Side-chain changes in a nanobody designed against Corynebacterium acyl carrier protein

The target is acyl carrier protein from Corynebacterium: MSNDFSAQLQARFQGAQPRNDSPEPSDVYGKLTQLISKVTGITEGLERDARFEDLGVASLDFIELTVRAEDEFKVRLEEETMAEISTIGELVNYVEEHQ

The starting nanobody, numbered sequentially along its chain, is: EVQLVESGGGLVQAGGSLRLFCAASGFTNNGFPIAWLRQAPGKRREWVADILYEGIAAYADSVKDRFTISRDNAKNTVSLQMNSLKPEDTAIYFCARPGGAAGYFLSPNVELYKYWGQGTQVTVSS

Folding the sequences together gives this model.
């Protein structure tokens, strides 16, 4: 990898602000969809079978999502792992299996 | 219908320049990186350069300082300016876009690229 993920993220992360007052979800699916919404602003179409490549997300937003998900769920989401994942549900399953 | 269409290839003398273009259409999300890869005769495809939607780019060592990738998000096009061309740059050049979750990252891993154009031939004569 020729780029530094941390450097890519720092330019974006400084502007983050929480706006979501919803009750905190207790399961991985609910936590992950809440995180997607916080990072990207997308609030619909986040079903388990939704494909990441079809979400309206640009590269830096997805990188930020990945870093935040690693921190929240205490898992590693490396390129090799993410190459096996196409949908929200598949990421949820991976997280549930590796917490 | 998703499409990637390359253009701008041709025959050029060593030391010369070419500019390749890639037009992308029909994708539901245009926020993915787009890359150029190439395949020389008898060789495997190799990653050349890629660029994030936001304009951050990476290059293979063999083309660094000679090639420049850029994108125009309003037209959904990516270009590759190739300067100081060498006979070893002779190849079919492909525009490609990754799929899946890993595809949002810049990566030299050819296996991540799921959508490919037909390719455009670049021939550099000595």
């Amino acid at each position: 990898m020729s780029n530094d993920f941390s450097a890519q993220l720092q330019a974006r992360f400084q502007g983050a602000q929480p706006r979501n007052d919803s009750p905190e979800p207790s399961d991985v699916y609910g936590k992950l969809t809440q995180l997607i919404s916080k990072v990207t602003g997308i609030t619909e179409g986040l079903e388990r079978d939704a494909r990441f490549e079809d979400l309206g997300v640009a590269s830096l937003d997805f990188i930020e999502l990945t870093v935040r998900a690693e921190d929240e769920f205490k898992v590693r989401l490396e390129e090799e792992t993410m190459a096996e994942i196409s949908t929200i549900g598949e990421l949820v399953n991976y997280v549930e299996e590796h917490q | 219908e998703v499409q990637l269409v390359e253009s701008g290839g041709g025959l050029v003398q060593a030391g010369g320049s070419l500019r390749l273009f890639c037009a992308a259409s029909g994708f539901t999300n245009n926020g993915f990186p787009i890359a150029w890869l190439r395949q020389a005769p008898g060789k495997r495809r190799e990653w050349v350069a890629d660029i994030l939607y936001e304009g951050i780019a990476a290059y293979a060592d063999s083309v660094k300082d000679r090639f420049t990738i850029s994108r125009d998000n309003a037209k959904n096009t990516v270009s590759l300016q190739m300067n100081s061309l060498k006979p070893e740059d002779t190849a079919i050049y492909f525009c490609a876009r990754p799929g899946g979750a890993a595809g949002y990252f810049l990566s030299p891993n050819v296996e991540l690229y799921k959508y490919w154009g037909q390719g455009t031939q670049v021939t550099v004569s000595s």

All structures and binding effects described here, however plausible, are computed rather than measured.

Histidine in place of nanobody Asn29, with tryptophan in place of Ala101, appears to have no effect on predicted binding, so the starting design remains the baseline. Ala101 sits against target Phe52, Phe62, Met82 and Ile85, and tryptophan reaches further, to Leu65, Thr66 and Leu91. His29 trades hydrogen bonds to the target backbone at Leu55 and Val57 for bonding at Asp54. Gains and losses may cancel.

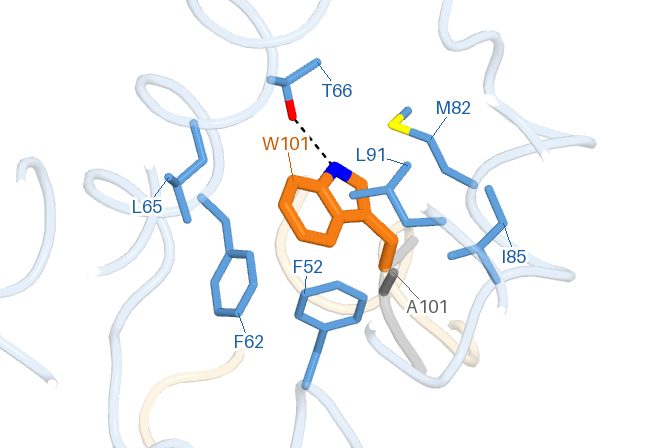
Tryptophan (orange) in place of Ala101 (gray), with target Phe52, Phe62 and Met82 (blue). The close-ups each come from a single predicted structure, whose polar contacts are dashed; the description keeps to bonds found in a majority of the models.

With tyrosine in place of Glu54 and asparagine in place of Gly99, the nanobody is predicted to rank far below the baseline. Glu54 hydrogen-bonds to the backbone of target Leu60, while Gly99 grazes target Glu53. The variant cannot be placed reliably, leaving the cause unclear.

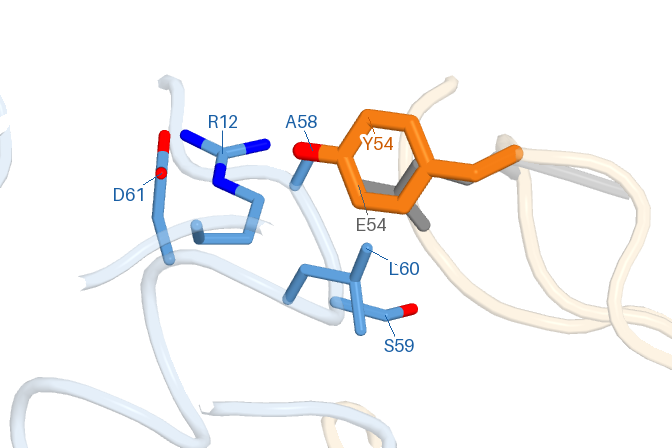
Tyrosine in place of Glu54, overlaid on the baseline pose near target Ser59 and Leu60.

Lysine in place of Gly31, with histidine in place of Tyr104, seems to enhance predicted affinity, and both are carried forward. Lys31 gives up glycine's hydrogen bonds to target Ser59 and lies against Val57 and Ala58. His104 keeps tyrosine's contact with target Phe62 and its bond to the Phe52 backbone, adding bonds to Val57 and Ser59. These bonds may help, as may a positive charge on an acidic target.

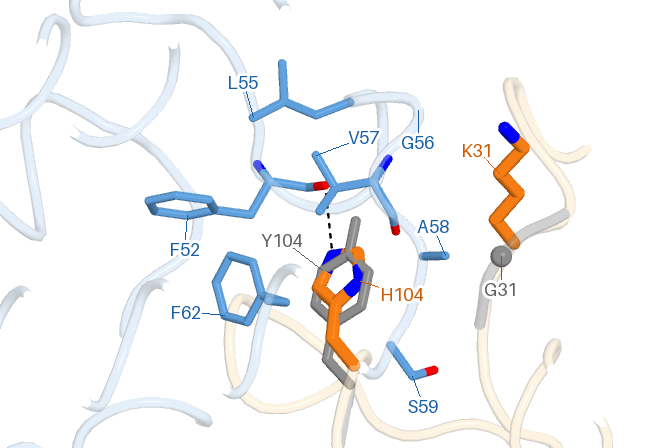
Histidine in place of Tyr104 and lysine in place of Gly31, with target Val57, Ser59 and Phe62.

Histidine in place of Thr28, with lysine in place of His104, appears to impair predicted binding severely. No dependable complex emerges. Thr28 hydrogen-bonds to target Asp54, and a flexible, charged lysine may substitute poorly for the ring lying against target Val57 and Phe62.

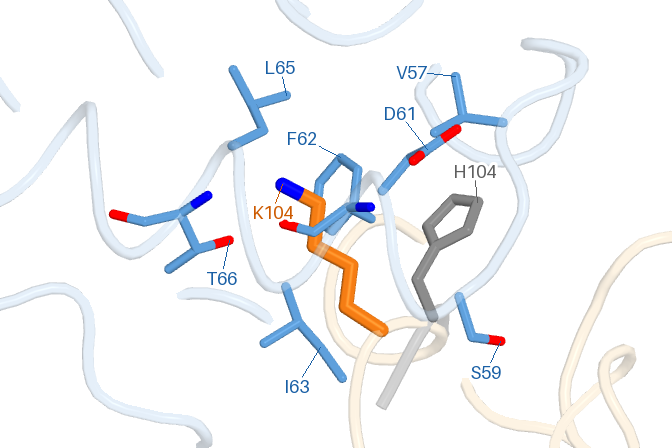
Lysine in place of His104, overlaid on the baseline pose near target Val57 and Phe62.

With phenylalanine in place of Asn29 and histidine in place of Leu106, the nanobody is expected to rank far below the baseline. Its position becomes uncertain. Leu106 only brushes target Glu79, but Asn29 hydrogen-bonds to the target backbone from Glu53 to Leu55, which a phenyl ring cannot do.

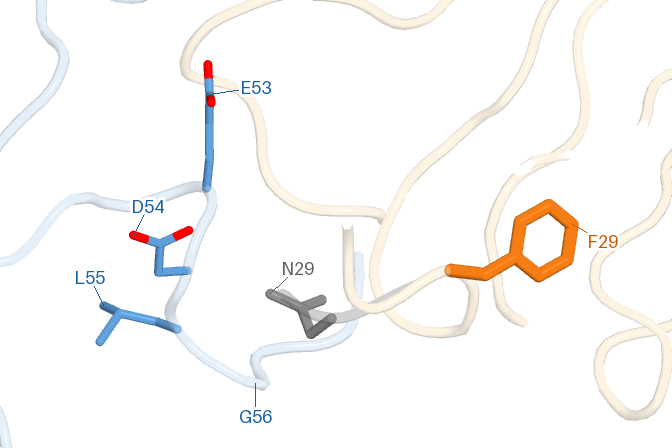
Phenylalanine in place of Asn29, overlaid on the baseline pose beside target Glu53 to Gly56.

Aspartate in place of Leu52, with alanine in place of Pro98, seems to enhance computed affinity, and this variant becomes the baseline. Asp52 largely loses leucine's packing against target Ser59 and Leu60, and nanobody Glu54 loses its bonds there, while nanobody Asn109 gains a hydrogen bond to target Glu80. Position 98 has no lasting contact before or after, so the contacts explain little of the gain.

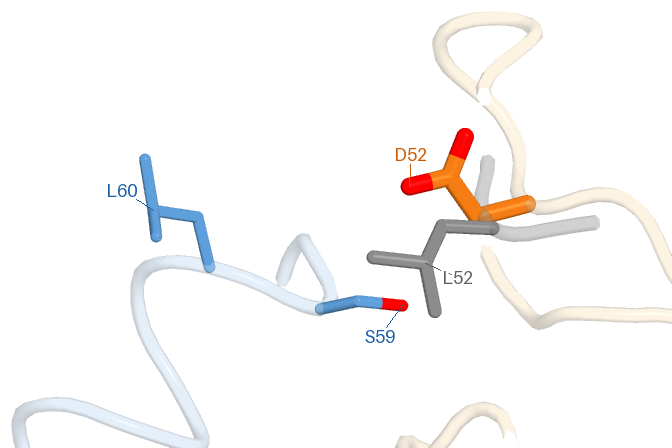
Aspartate in place of Leu52, with target Ser59 and Leu60.

Valine in place of Ala101, with tyrosine in place of His104, appears to impair modelled binding. Valine adds packing against target Ile85, but tyrosine retains only the bond to the target Phe52 backbone, losing histidine's contacts with Val57, Ser59 and Phe62. That loss may outweigh the added packing here.

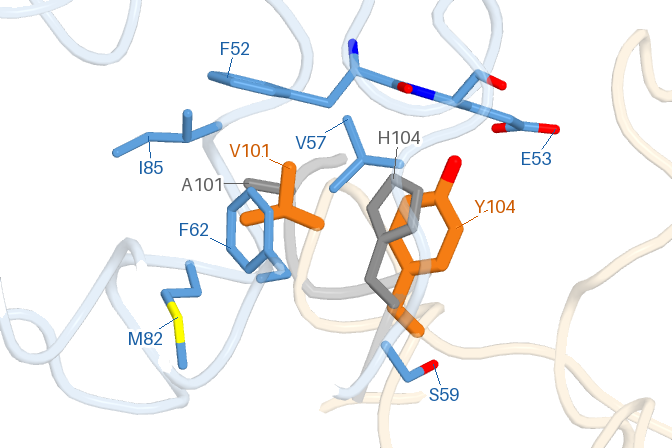
Tyrosine in place of His104 and valine in place of Ala101, with target Phe52, Phe62 and Ile85.

With threonine in place of Pro33 and serine in place of Arg97, the predicted rank falls far below the baseline. The binding mode is unresolved. Pro33 scarcely meets target Ser59, whereas Arg97 packs and hydrogen-bonds at target Glu53, an acidic residue that serine is probably too short to reach.

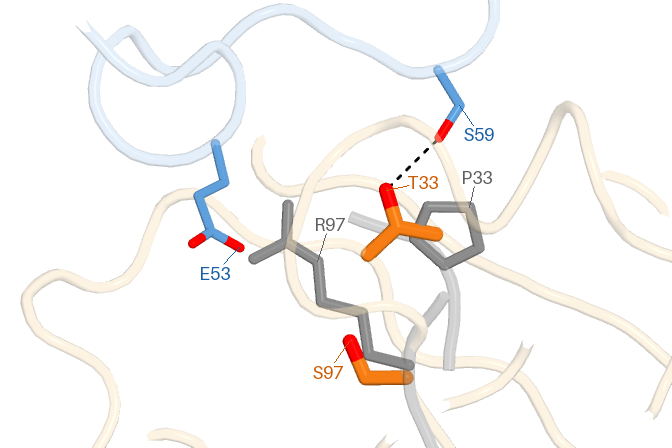
Serine in place of Arg97 and threonine in place of Pro33, with target Glu53 and Ser59.

Serine in place of Pro33, with tyrosine in place of His104, seems to diminish predicted affinity. Ser33 loses proline's faint contact with target Ser59. Tyr104 still rests against target Val57 and Phe62, but bonds to the Gly56 backbone instead of Val57 and Ser59. Nanobody Asn29 also loses bonds to the target backbone, though no single loss clearly explains the result.

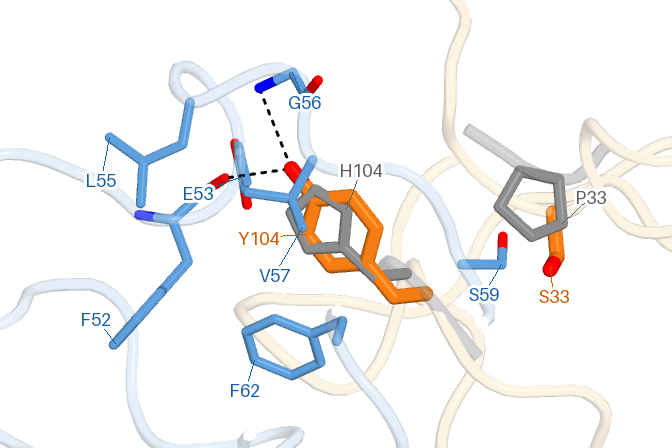
Tyrosine in place of His104 and serine in place of Pro33, with target Gly56, Ser59 and Phe62.

Glutamate in place of Lys31, histidine in place of Arg97, phenylalanine in place of Ala101 and arginine in place of Lys114 together appear to impair predicted binding greatly. No reliable arrangement is found. Arg97 and Lys114 both engage target Glu53 in the baseline, and Lys31 touches target Gly56, so the loss of positive charge near this acidic stretch may contribute.

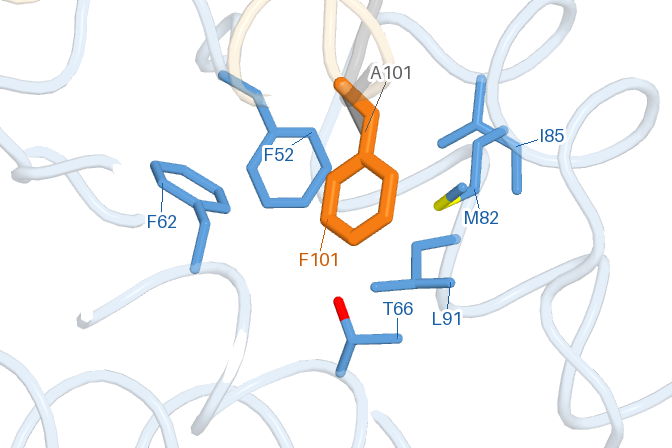
Phenylalanine in place of Ala101, with target Phe52, Phe62 and Met82.

With asparagine in place of Lys31 and phenylalanine in place of Ala101, the nanobody is predicted to rank far below the baseline. Asn31 only skims target Gly56, where lysine packs. Phe101 extends to target Leu65, but nanobody His104 loses target Val57 and nanobody Phe105 loses target Thr66. Deeper reach may come at the expense of neighbouring contacts here.

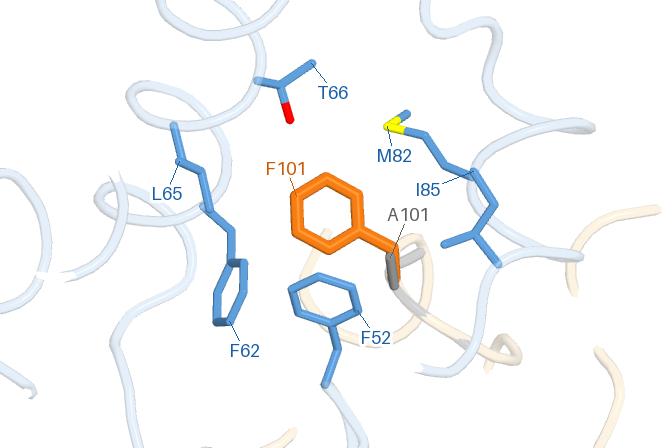
Phenylalanine in place of Ala101, with target Phe62, Leu65 and Thr66.

Glutamate in place of Ala101, with aspartate in place of His104, seems to diminish computed affinity sharply. The complex is poorly defined. Both original side chains lie against target Phe62, in a hydrophobic patch where burying carboxylates is probably costly, especially on an acidic protein.

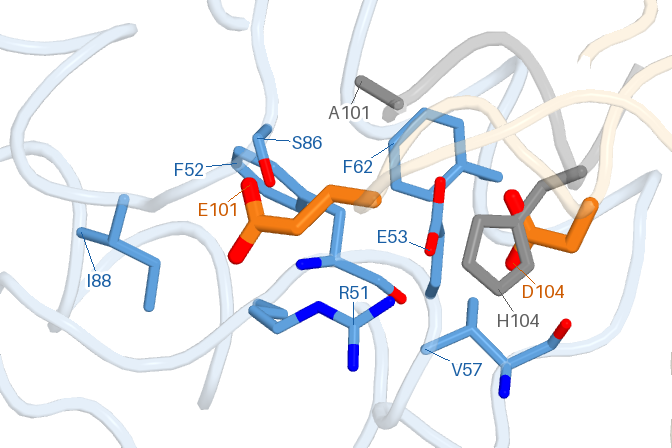
Aspartate in place of His104 and glutamate in place of Ala101, overlaid on the baseline pose near target Phe52 and Phe62.

Glycine in place of Pro33, methionine in place of Asp52, asparagine in place of Arg97 and isoleucine in place of Gly99 appear to impair modelled binding severely. The nanobody finds no settled position. Of the original residues, only Arg97 makes firm contact, at target Glu53. Shortening it may matter, as may crowding the loop at Gly99.

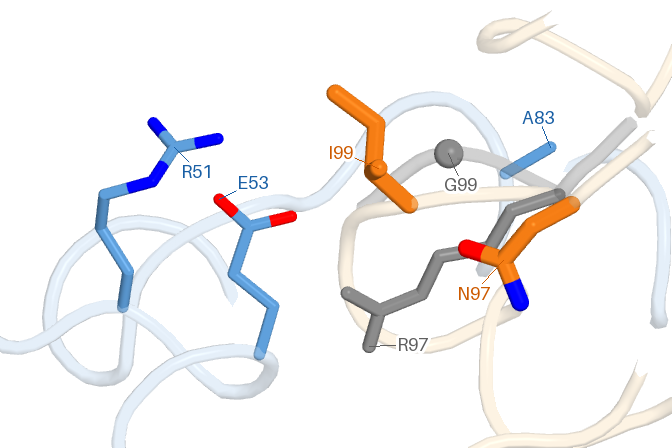
Isoleucine in place of Gly99 and asparagine in place of Arg97, with target Arg51, Glu53 and Ala83.

With isoleucine in place of Ser107 and arginine in place of Tyr115, the nanobody is expected to rank alongside the baseline, and neither change is kept. Ile107 replaces a hydrogen bond to target Glu79 with packing. Tyr115 hydrogen-bonds to target Arg51 and Glu53, whereas arginine forms a salt bridge with the latter, perhaps offset by repulsion from the former.

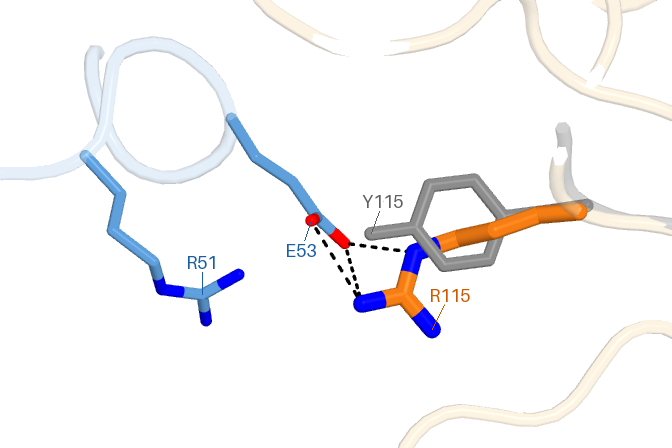
Arginine in place of Tyr115, with target Arg51 and Glu53.

Arginine in place of Asn29, serine in place of Arg97, arginine in place of Phe105 and glycine in place of Ser107 seem to diminish predicted affinity greatly. No trustworthy pose results. The changes replace hydrogen-bonding partners of target Glu53 and Glu79, and put a charge where Phe105 covers target Phe62, Ile63, Thr66 and Met82. Any of these could be responsible.

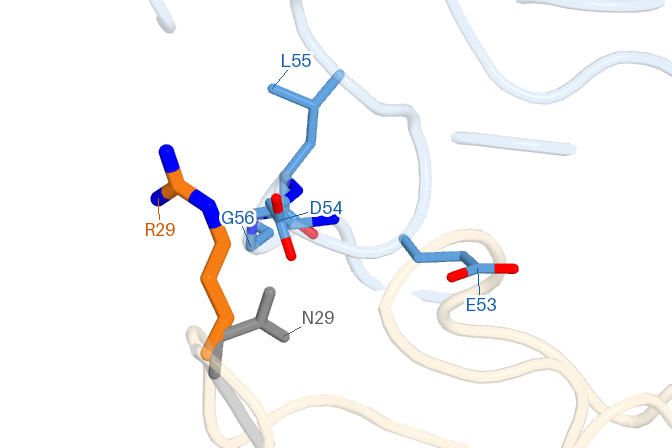
Arginine in place of Asn29, overlaid on the baseline pose beside target Glu53 to Gly56.

Histidine in place of Glu54, with phenylalanine in place of Tyr115, appears to impair computed binding greatly. His54 gains packing against target Ala58 and a bond to the Gly56 backbone. Phe115, lacking the hydroxyl, loses tyrosine's hold on target Arg51 and Glu53, which may contribute to the decline.

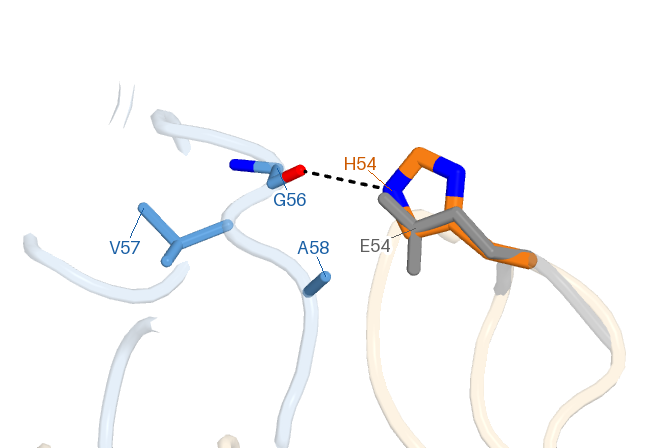
Histidine in place of Glu54 near target Gly56 and Ala58, with the baseline nanobody overlaid on the variant's pose.

With tyrosine in place of both Ser107 and Asn109, the predicted rank is far below the baseline. The placement is unreliable. The small polar originals hydrogen-bond to target Glu79 and Glu80, respectively, and bulky rings may not fit the same geometry.

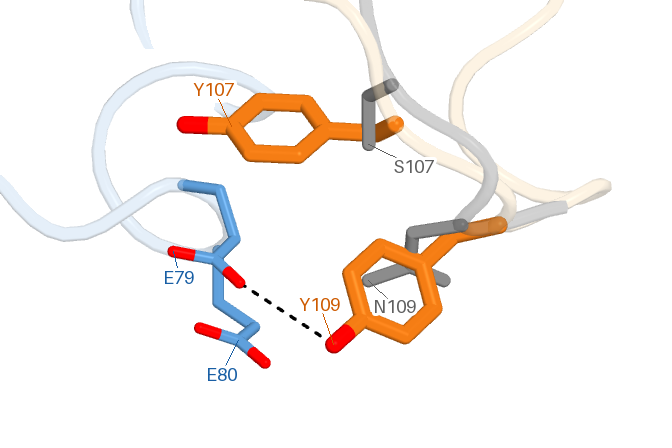
Tyrosine in place of Asn109 and Ser107, with target Glu79 and Glu80.

Proline in place of Thr28, methionine in place of Gly99, tryptophan in place of Phe105 and alanine in place of Ser107 seem to diminish modelled affinity sharply. No clear binding mode remains. The hydroxyls that bond to target Asp54 and Glu79 are gone, and the larger side chains may crowd target Met82.

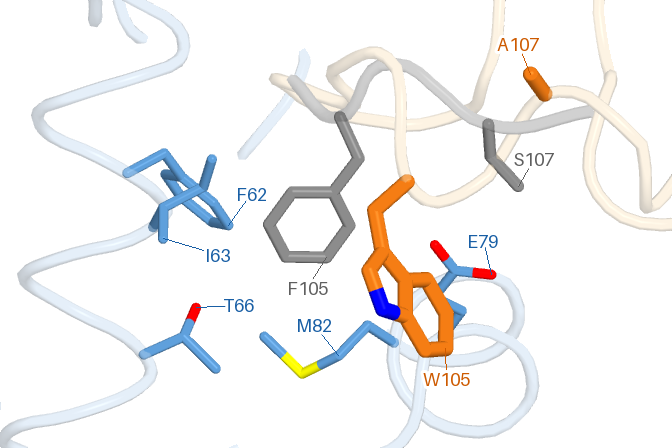
Tryptophan in place of Phe105 and alanine in place of Ser107, overlaid on the baseline pose near target Phe62, Glu79 and Met82.

Serine in place of Pro33, leucine in place of Asp52, valine in place of Ala101 and tyrosine in place of His104 appear to improve predicted binding greatly, and all are kept. Leu52 restores packing against target Ser59 and Leu60 and reaches Ile63, while Ser33 stays marginal. Val101 adds target Ile85. Tyr104 keeps histidine's bonds to target Val57 and Ser59, exchanges Phe52 for Glu53 as a backbone partner, and spreads onto Ala58. The serine, valine and tyrosine changes fare worse in the earlier pairs, which retain Asp52, so the benefit seems to depend on the combination, possibly on Leu52.

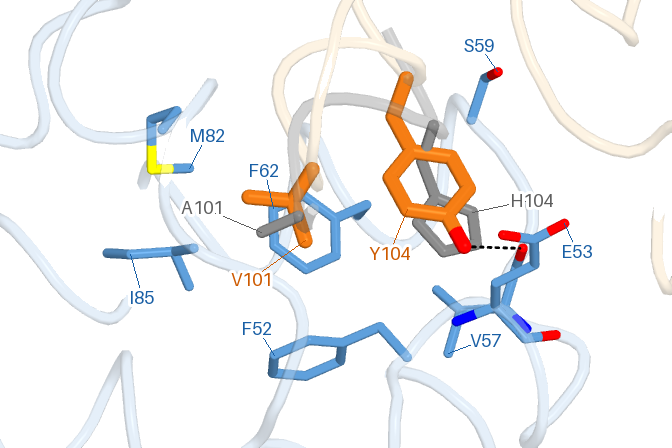
Tyrosine in place of His104 and valine in place of Ala101, with target Val57, Phe62 and Ile85.

This variant is the best overall, with a confidently modelled interface and a predicted rank far above the start. It differs from the start by Lys31, Ser33, Ala98 and Val101, since Leu52 and Tyr104 are restored.

Its sequence is: EVQLVESGGGLVQAGGSLRLFCAASGFTNNKFSIAWLRQAPGKRREWVADILYEGIAAYADSVKDRFTISRDNAKNTVSLQMNSLKPEDTAIYFCARAGGVAGYFLSPNVELYKYWGQGTQVTVSS

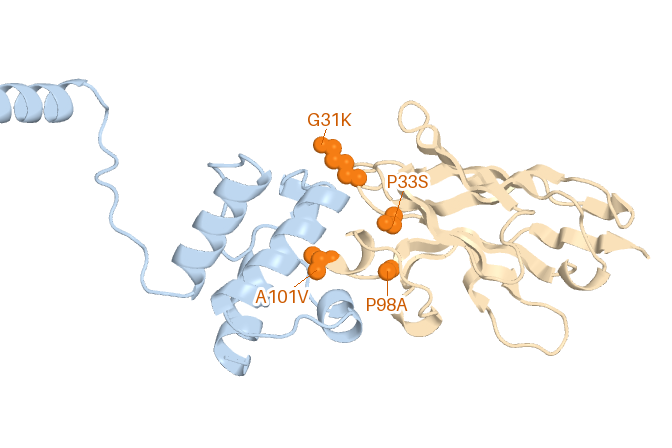
The final complex, with the target pale blue, the nanobody pale orange and side chains that differ from the start as orange spheres.

The predictions favor a hydrophobic centre built on the nanobody's third binding loop. Compact Val101 meets target Phe52, Phe62, Met82 and Ile85, and the loop backbone from 100 to 102 hydrogen-bonds to the target's. Position 104 suits a ring that can also hydrogen-bond, while Phe105 and Leu52 cover the target helix from Ser59 to Thr66. At the rim, the favored nanobody has Lys31 on the target's Gly56 loop, Arg97 opposite target Glu53, and small polar residues at 28, 29 and 107 facing acidic ones. The predictions disfavor variants that put charge at 101, 104 or 105, replace Arg97 or enlarge Gly99. Because the changes come in groups, each preference is an inference that may depend on the surrounding residues.